Side-chain swaps in a minibinder against adenosylcobinamide kinase

The target is adenosylcobinamide kinase from Eubacteriales.

Target sequence: MVKSNDVDTAEEKVQRKNHDINNSGRKSAEEKTMILITGGAFQGKSEMAKQLYFAQENGKEPLILEGKTEEMELLKKADIILHFHLWIRSLLEEGKDPYAMTEQLLKANPRVLITMNQMGCGIVPMDAFDRKYRETVGRIGCLLAKQAQEAYLVNCGIAKRLK

Starting minibinder: SSALKRQLLIAVKGRLVFAIKKGNEEIAEEARSLLALVEASKDPAKIEKAMAKQQILNATVNDEDEEVLLEHLKELAEIFRSN

Predicted structure:
């Protein structure tokens, strides 16, 4: 688990000296990045997200929110966002920009754990909206994976680390 | 194709594991039955039809909706039982 550890470690040392607190003031967002949990429907992603959360945070109950229909202000506070693909779908149905909304969310909530259904079957949807939705989920999935410190593919309740 | 059949088997096996962990024996029974039907199938058109329904499920479902899962498994099984 060595993504950005050198950067995180350096900032912790600087924070101990109080010197960088005076210079930076933005220490907490840099220590950890989000975790992405992908896989098909009903493969165990929600349980895996909970397991990963409790491996990090003993004794604190996570705020777990469903992506669909939740307002941005609530998602900014979530520890775990389930079914992020449904939030993307709702944004597209509302005529909102899911790329801009995702970037805004991750900036405000950089440590969140996100589950997302994988759309990777070889059959192309006939409906134009469904094609756009599938493409958007795929592209945002790439953005999330790029930002994530850790990314997992869950099959049959077993997580395989991708990053 | 055999790649689609393999993908379908993985998905149904995962749903069996999900059902066992939830203690939902009705879903587990349907998933076991469906695994046997898919494994025995030699009909590529049935595999493609089942995969199309699975794609819709992946796009539209939250993983907490056990009743949708049960209905989905029954719909898939019907594909393989029909002529």
């Amino acid at each position: 688990m060595v993504k950005s550890n050198d950067v995180d470690t350096a900032e912790e040392k600087v924070q101990r000296k109080n010197h960088d607190i005076n210079n930076s003031g933005r220490k907490s967002a840099e220590e950890k990045t989000m975790i992405l949990i992908t896989g098909g429907a009903f493969q165990g992603k929600s349980e895996m997200a909970k397991q990963l959360y409790f491996a990090q945070e003993n004794g604190k109950e996570p705020l777990i929110l469903e992506g669909k229909t939740e307002e941005m202000e609530l998602l900014k506070k979530a520890d775990i966002i389930l079914h992020f693909h449904l939030w993307i779908r709702s944004l597209l149905e509302e005529g909102k920009d899911p790329y801009a909304m995702t970037e805004q969310l991750l900036k405000a909530n950089p440590r969140v754990l996100i589950t997302m259904n994988q759309m990777g079957c070889g059959i192309v949807p006939m409906d134009a909206f469904d094609r756009k939705y599938r493409e958007t989920v795929g592209r945002i999935g790439c953005l999330l994976a790029k930002q994530a410190q850790e990314a997992y593919l869950v099959n049959c309740g077993i997580a395989k680390r991708l990053k | 194709s055999s790649a689609l059949k393999r993908q379908l088997l993985i998905a149904v096996k995962g749903r069996l594991v999900f059902a066992i962990k939830k203690g939902n024996e009705e879903i587990a029974e349907e998933a076991r039955s469906l695994l046997a039907l898919v494994e025995a199938s030699k009909d590529p058109a049935k595999i493609e039809k089942a995969m199309a329904k699975q794609q819709i499920l992946n796009a539209t479902v939250n993983d907490e909706d056990e009743e949708v899962l049960l209905e989905h498994l029954k719909e898939l099984a019907e594909i393989f039982r029909s002529n």

All structures and changes in binding described here are predicted, and none is measured.

1. Asp63Trp makes a far poorer predicted binder than the starting design, the initial template. The binder's loop residue Asp63 forms a salt bridge with target Lys45 and hydrogen bonds with target Phe42 and His83. With tryptophan the complex cannot be modelled reliably, which suggests that a bulky, uncharged ring fits this polar site badly.

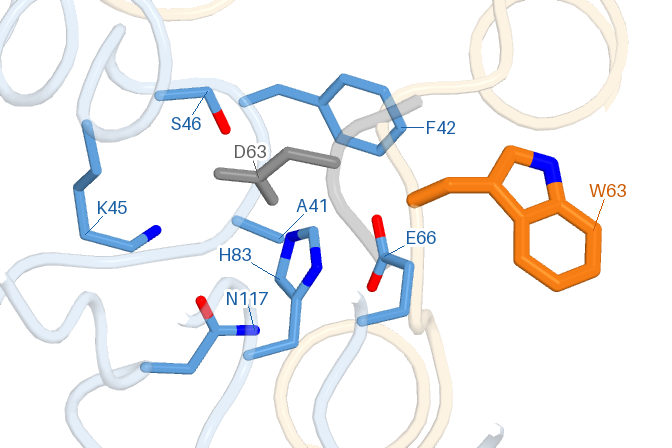
Asp63Trp near target Phe42, Lys45 and His83, with the old side chain gray, the new one orange and target residues blue. Throughout, dashed lines are the polar contacts of just the one model drawn; some don't hold up in repeat predictions, and the text doesn't count them.

2. Ala11Gly, Lys13Pro, Glu64Arg and Asp65Phe together rank far lower. The backbone of binder Ala11 bonds to target Gln43, while the other residues only graze the target. No dependable placement emerges. Glycine and proline may unsettle helix 1, though the loop swaps could also contribute.

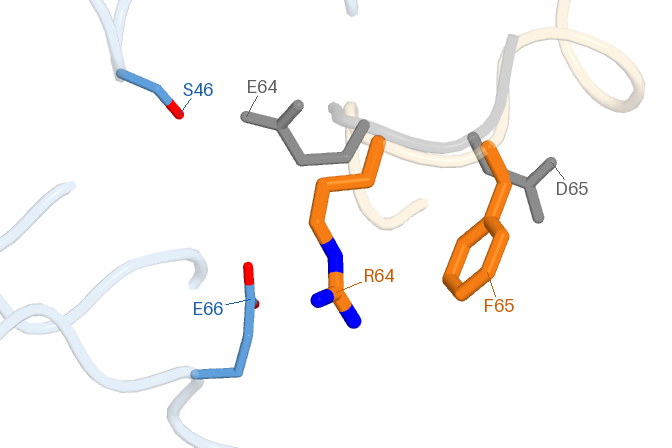
Glu64Arg and Asp65Phe beside target Ser46 and Glu66.

3. Arg15Gln, Val17Leu, Leu57Ile and Asp63Ser come out behind in the prediction. Binder Ser63 keeps the aspartate's hydrogen bonds but loses the salt bridge to target Lys45. Gln15 gives up a bond to target Ala41, and Ile57 loosens against target Ala41 and Phe42. The lost charge pairing is one plausible cause.

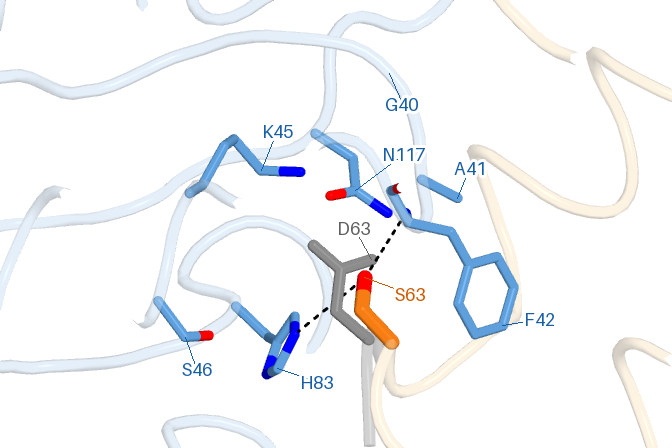
Asp63Ser with target Phe42, Lys45 and His83.

4. Leu69Tyr is greatly inferior by the score. Leu69, in the binder's helix 4, rests against target Phe42, and the tyrosine variant yields no trustworthy complex. The space probably suits a compact aliphatic group better than a long ring with a hydroxyl.

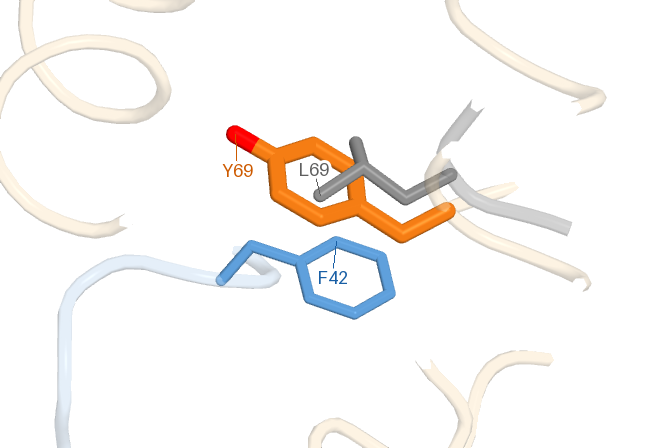
Leu69Tyr beside target Phe42.

5. Ala11Leu, Lys22Tyr, Leu57Phe and Val61Tyr rank about level with the template, which is retained. Binder Tyr22 reaches target Glu47 and Gln51, and binder Phe18 packs more widely. However, positions 57 and 61 lose their packing against target Phe42, and the backbone bond from 61 to target His85 disappears. Gains and losses may cancel.

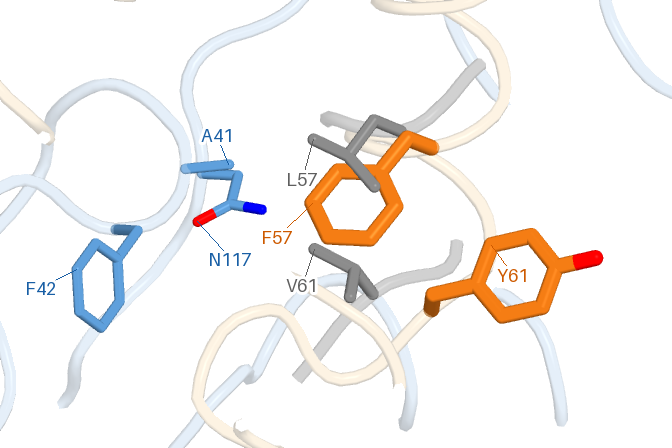
Val61Tyr and Leu57Phe with target Ala41, Phe42 and Asn117.

6. Gln7Arg, Gln55Met and Asn62Gln give a poorer predicted binder. In helix 3, Gln55 hydrogen-bonds to the backbone of target Ile123. Methionine lies along target Gly120 to Gly122 but cannot supply that bond, which may outweigh the new link from binder Gln62 to target Glu66.

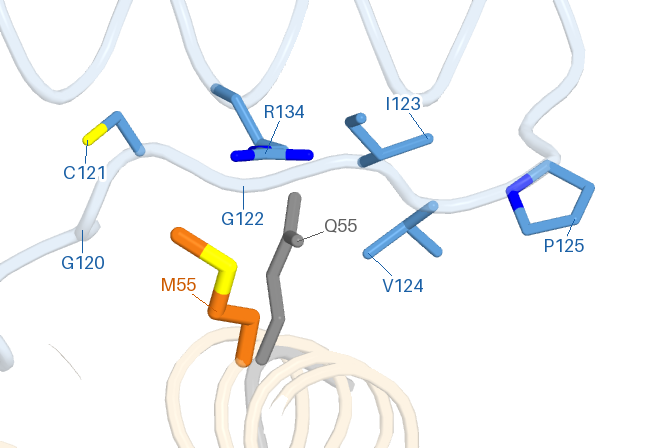
Gln55Met along the target loop from Gly120 to Pro125.

7. Ile10Glu, Gly14Val, Ala59Val and Val61Phe fall far behind in the prediction. In the template, binder Ile10 touches target Asn155, Ala59 sits against target Met119 and Tyr133, and Val61 meets target Phe42. The variant has no reliable docked structure, so added bulk and the new charge remain only possible explanations.

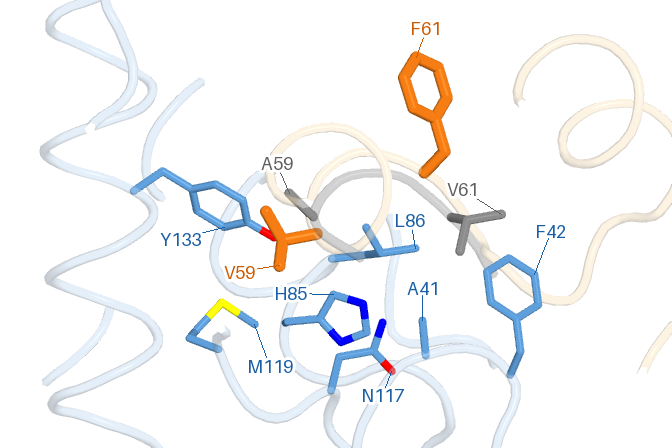
Ala59Val and Val61Phe among target Phe42, His85, Met119 and Tyr133.

8. Asn58Ser leaves the score essentially unchanged and is not adopted. Serine keeps the backbone bond to target Asn117 but loses the asparagine's bond to target Ala41, which therefore seems dispensable in this template.

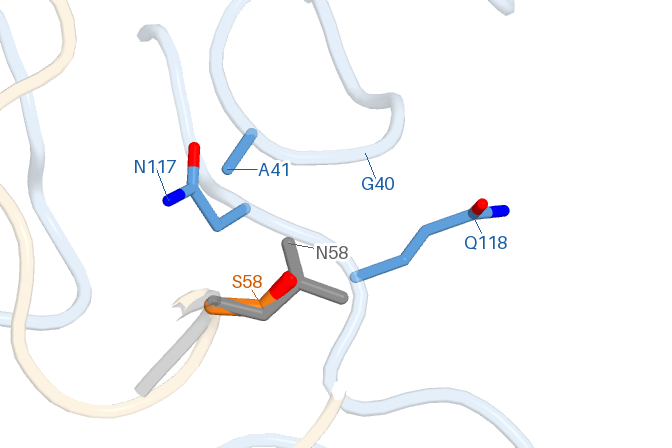
Asn58Ser near target Ala41 and Asn117.

9. Arg15Gln, Phe18Trp and Thr60Val rank higher, and all enter the template. Binder Trp18 offers target Phe42 a broader ring, while Val60, like the threonine, only brushes target Leu86 and Arg89. Gln15 loses the arginine's bond to target Ala41, but binder Leu4 and Gln55 gain packing with target Ile123 and Gly120, respectively. No single swap can be credited.

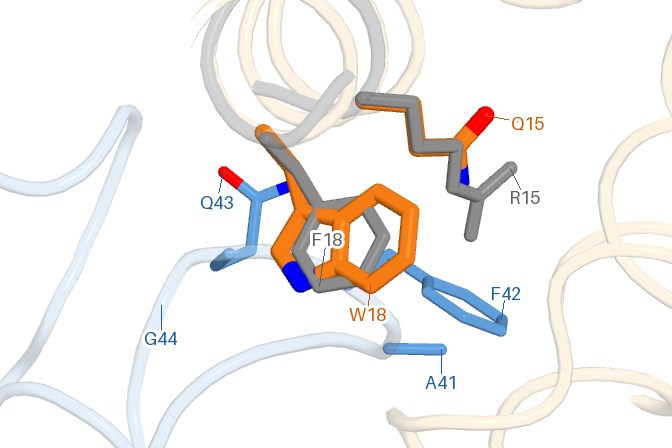
Arg15Gln and Phe18Trp beside target Ala41, Phe42 and Gln43.

10. Asn62Gly is superior by the score and is carried forward. In this template, binder Asn62 bonds to target Glu66 and packs against target His83, whereas glycine makes only glancing contact. Its flexibility may let the loop settle, since binder Val61 gains a backbone bond to target Asn117 and binder Glu64 a bond to target Ser46, although some neighbouring packing is lost.

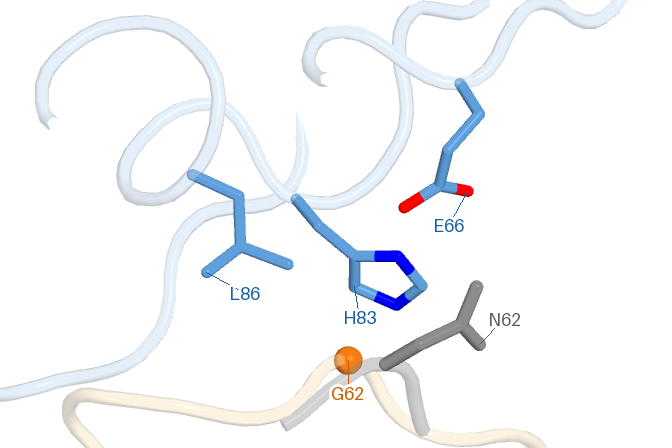
Asn62Gly near target Glu66, His83 and Leu86.

11. With Leu57Lys, Ala59Glu, Val60Ala and Glu64Leu, the design ranks much lower. Binder Glu59 gains a salt bridge to target Arg134, but Lys57 abandons target Ala41 and Phe42, Leu64 cannot bond to target Ser46, and Gln55 loses its bond to target Cys121. The new charge pair apparently cannot repay these losses.

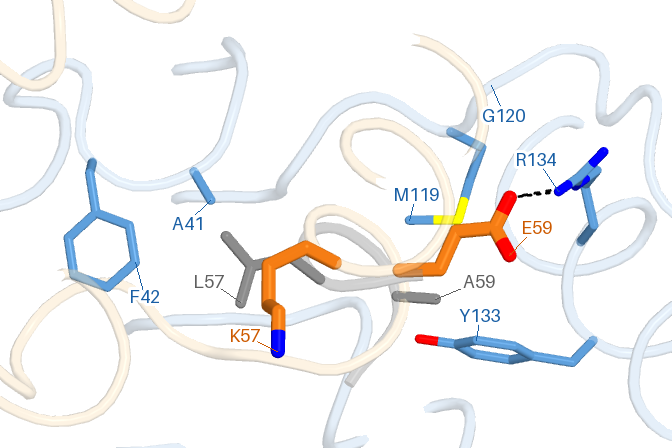
Ala59Glu and Leu57Lys with target Ala41, Phe42, Met119 and Arg134.

12. Gln54Tyr, Leu57Phe, Glu64Asn and Val68Ala produce a better predicted binder, which becomes the template. Binder Phe57 covers both target Ala41 and Phe42, unlike in step 5, and Tyr54 skims target Gly40 and Ala41. Asn64 bonds to target Glu66 instead of Ser46, plausibly suiting an acidic neighbour better than glutamate does. Ala68 makes no lasting contact, and the gain belongs to the group.

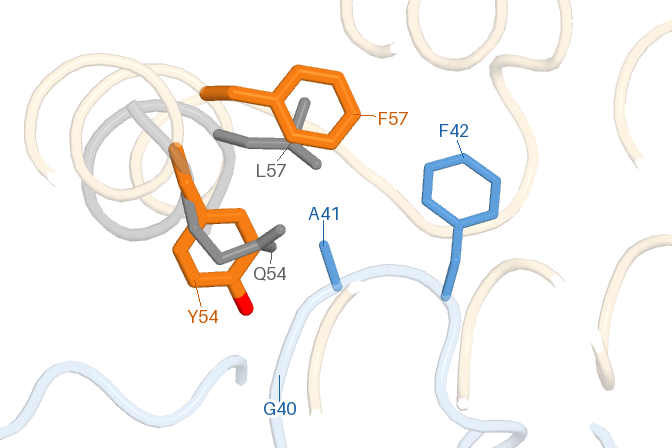
Leu57Phe and Gln54Tyr with target Gly40, Ala41 and Phe42.

13. Ile10Gln, Glu48Asp, Gln55Asn and Asp63Val are inferior by a wide margin. Binder Val63 forfeits the salt bridge to target Lys45, and neighbouring loop bonds vanish too. Asn55, perhaps too short, misses the backbone of target Cys121 and Ile123, while Gln10 loosens from target Asn155. Several anchors thus give way together.

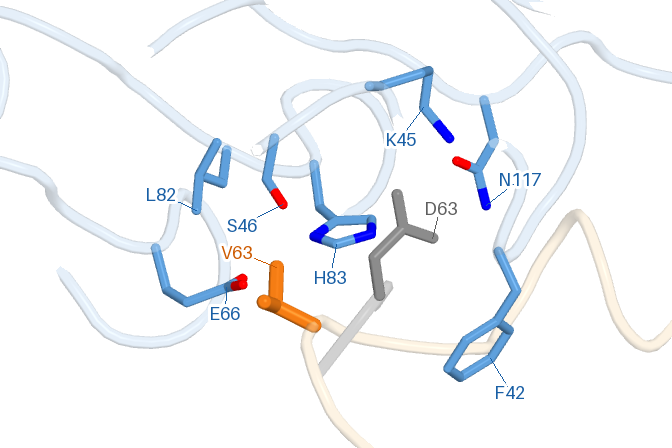
Asp63Val among target Lys45, Glu66, Leu82 and His83.

14. Met51Trp, Ala59Ser and Leu69Thr come out far behind. Binder Trp51 bonds to the backbone of target Cys121, while Gln55 loses its own bond there. Ser59 no longer packs against target Tyr133, and Thr69 scarcely reaches target Phe42. Weaker nonpolar contact may be part of the cost.

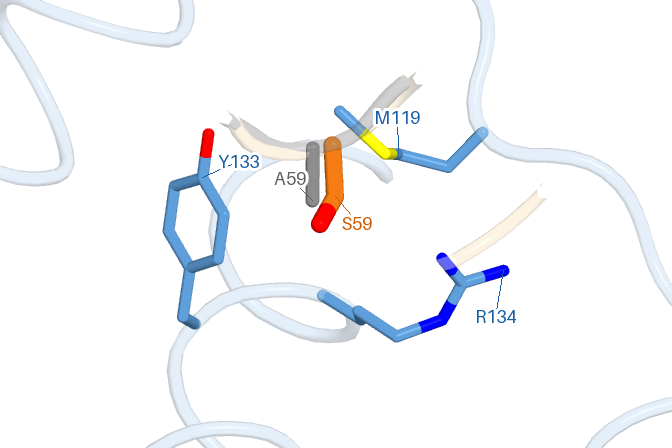
Ala59Ser near target Met119, Tyr133 and Arg134.

15. Ala11Gly, now alone, ranks lower. Its backbone bond to target Gln43 survives, so local contacts do not explain the result. Glycine may make helix 1 less stable, and farther away binder Gln55 and Asn58 lose bonds to target Ile123 and Asn117, respectively.

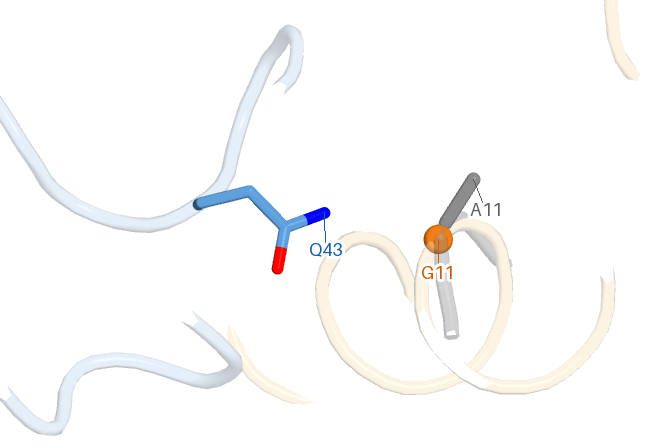
Ala11Gly beside target Gln43.

16. Gln15Gly, Trp18Ile, Lys21Arg and Gly62Asp make a poorer predicted binder. Binder Gly15 and Arg21 gain bonds to the backbone of target Phe42 and Gly157, respectively, and Ile18 still contacts target Phe42. Yet Asp62 places a negative charge near target Glu66, and binder Val61 loses its bond to target His85. Repulsion may be disturbing the loop.

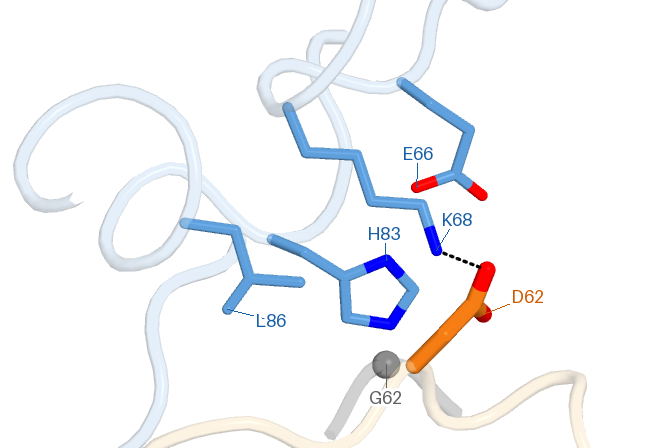
Gly62Asp near target Glu66, Lys68 and His83.

The best design is the template from step 12, which ranks far above the start and has a confidently predicted interface. It carries Arg15Gln, Phe18Trp, Gln54Tyr, Leu57Phe, Thr60Val, Asn62Gly, Glu64Asn and Val68Ala.

Final sequence: SSALKRQLLIAVKGQLVWAIKKGNEEIAEEARSLLALVEASKDPAKIEKAMAKYQIFNAVVGDNDEEALLEHLKELAEIFRSN

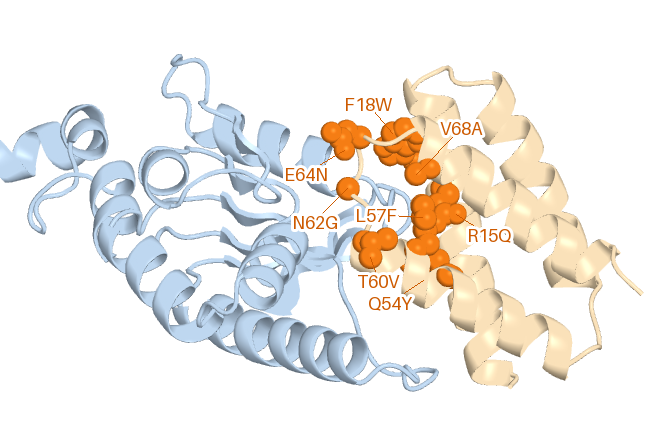
The final complex, with the target pale blue, the binder pale orange and side chains that differ from the start as orange spheres.

The predictions favor a nonpolar surround for target Phe42, supplied by binder Trp18, Phe57, Val61 and Leu69. They also favor polar anchors: binder Asp63 paired with target Lys45, Gln55 reaching the backbone of target Cys121 and Ile123, and a neutral Asn64 beside target Glu66. Small binder residues appear to suit position 59, against target Met119 and Tyr133, and position 62, where glycine improves the score by itself. Along helix 1, binder Ile10 and Val17 pack against target Asn155 and Cys156.

The clearest swaps to avoid in the binder are tryptophan at 63, tyrosine at 69 and glycine at 11, each unfavorable alone. On the weaker evidence of grouped swaps, the predictions also disfavor a charge at 57, an acid at 62, and replacements that remove the charge at 63 or the backbone-reaching amide at 55.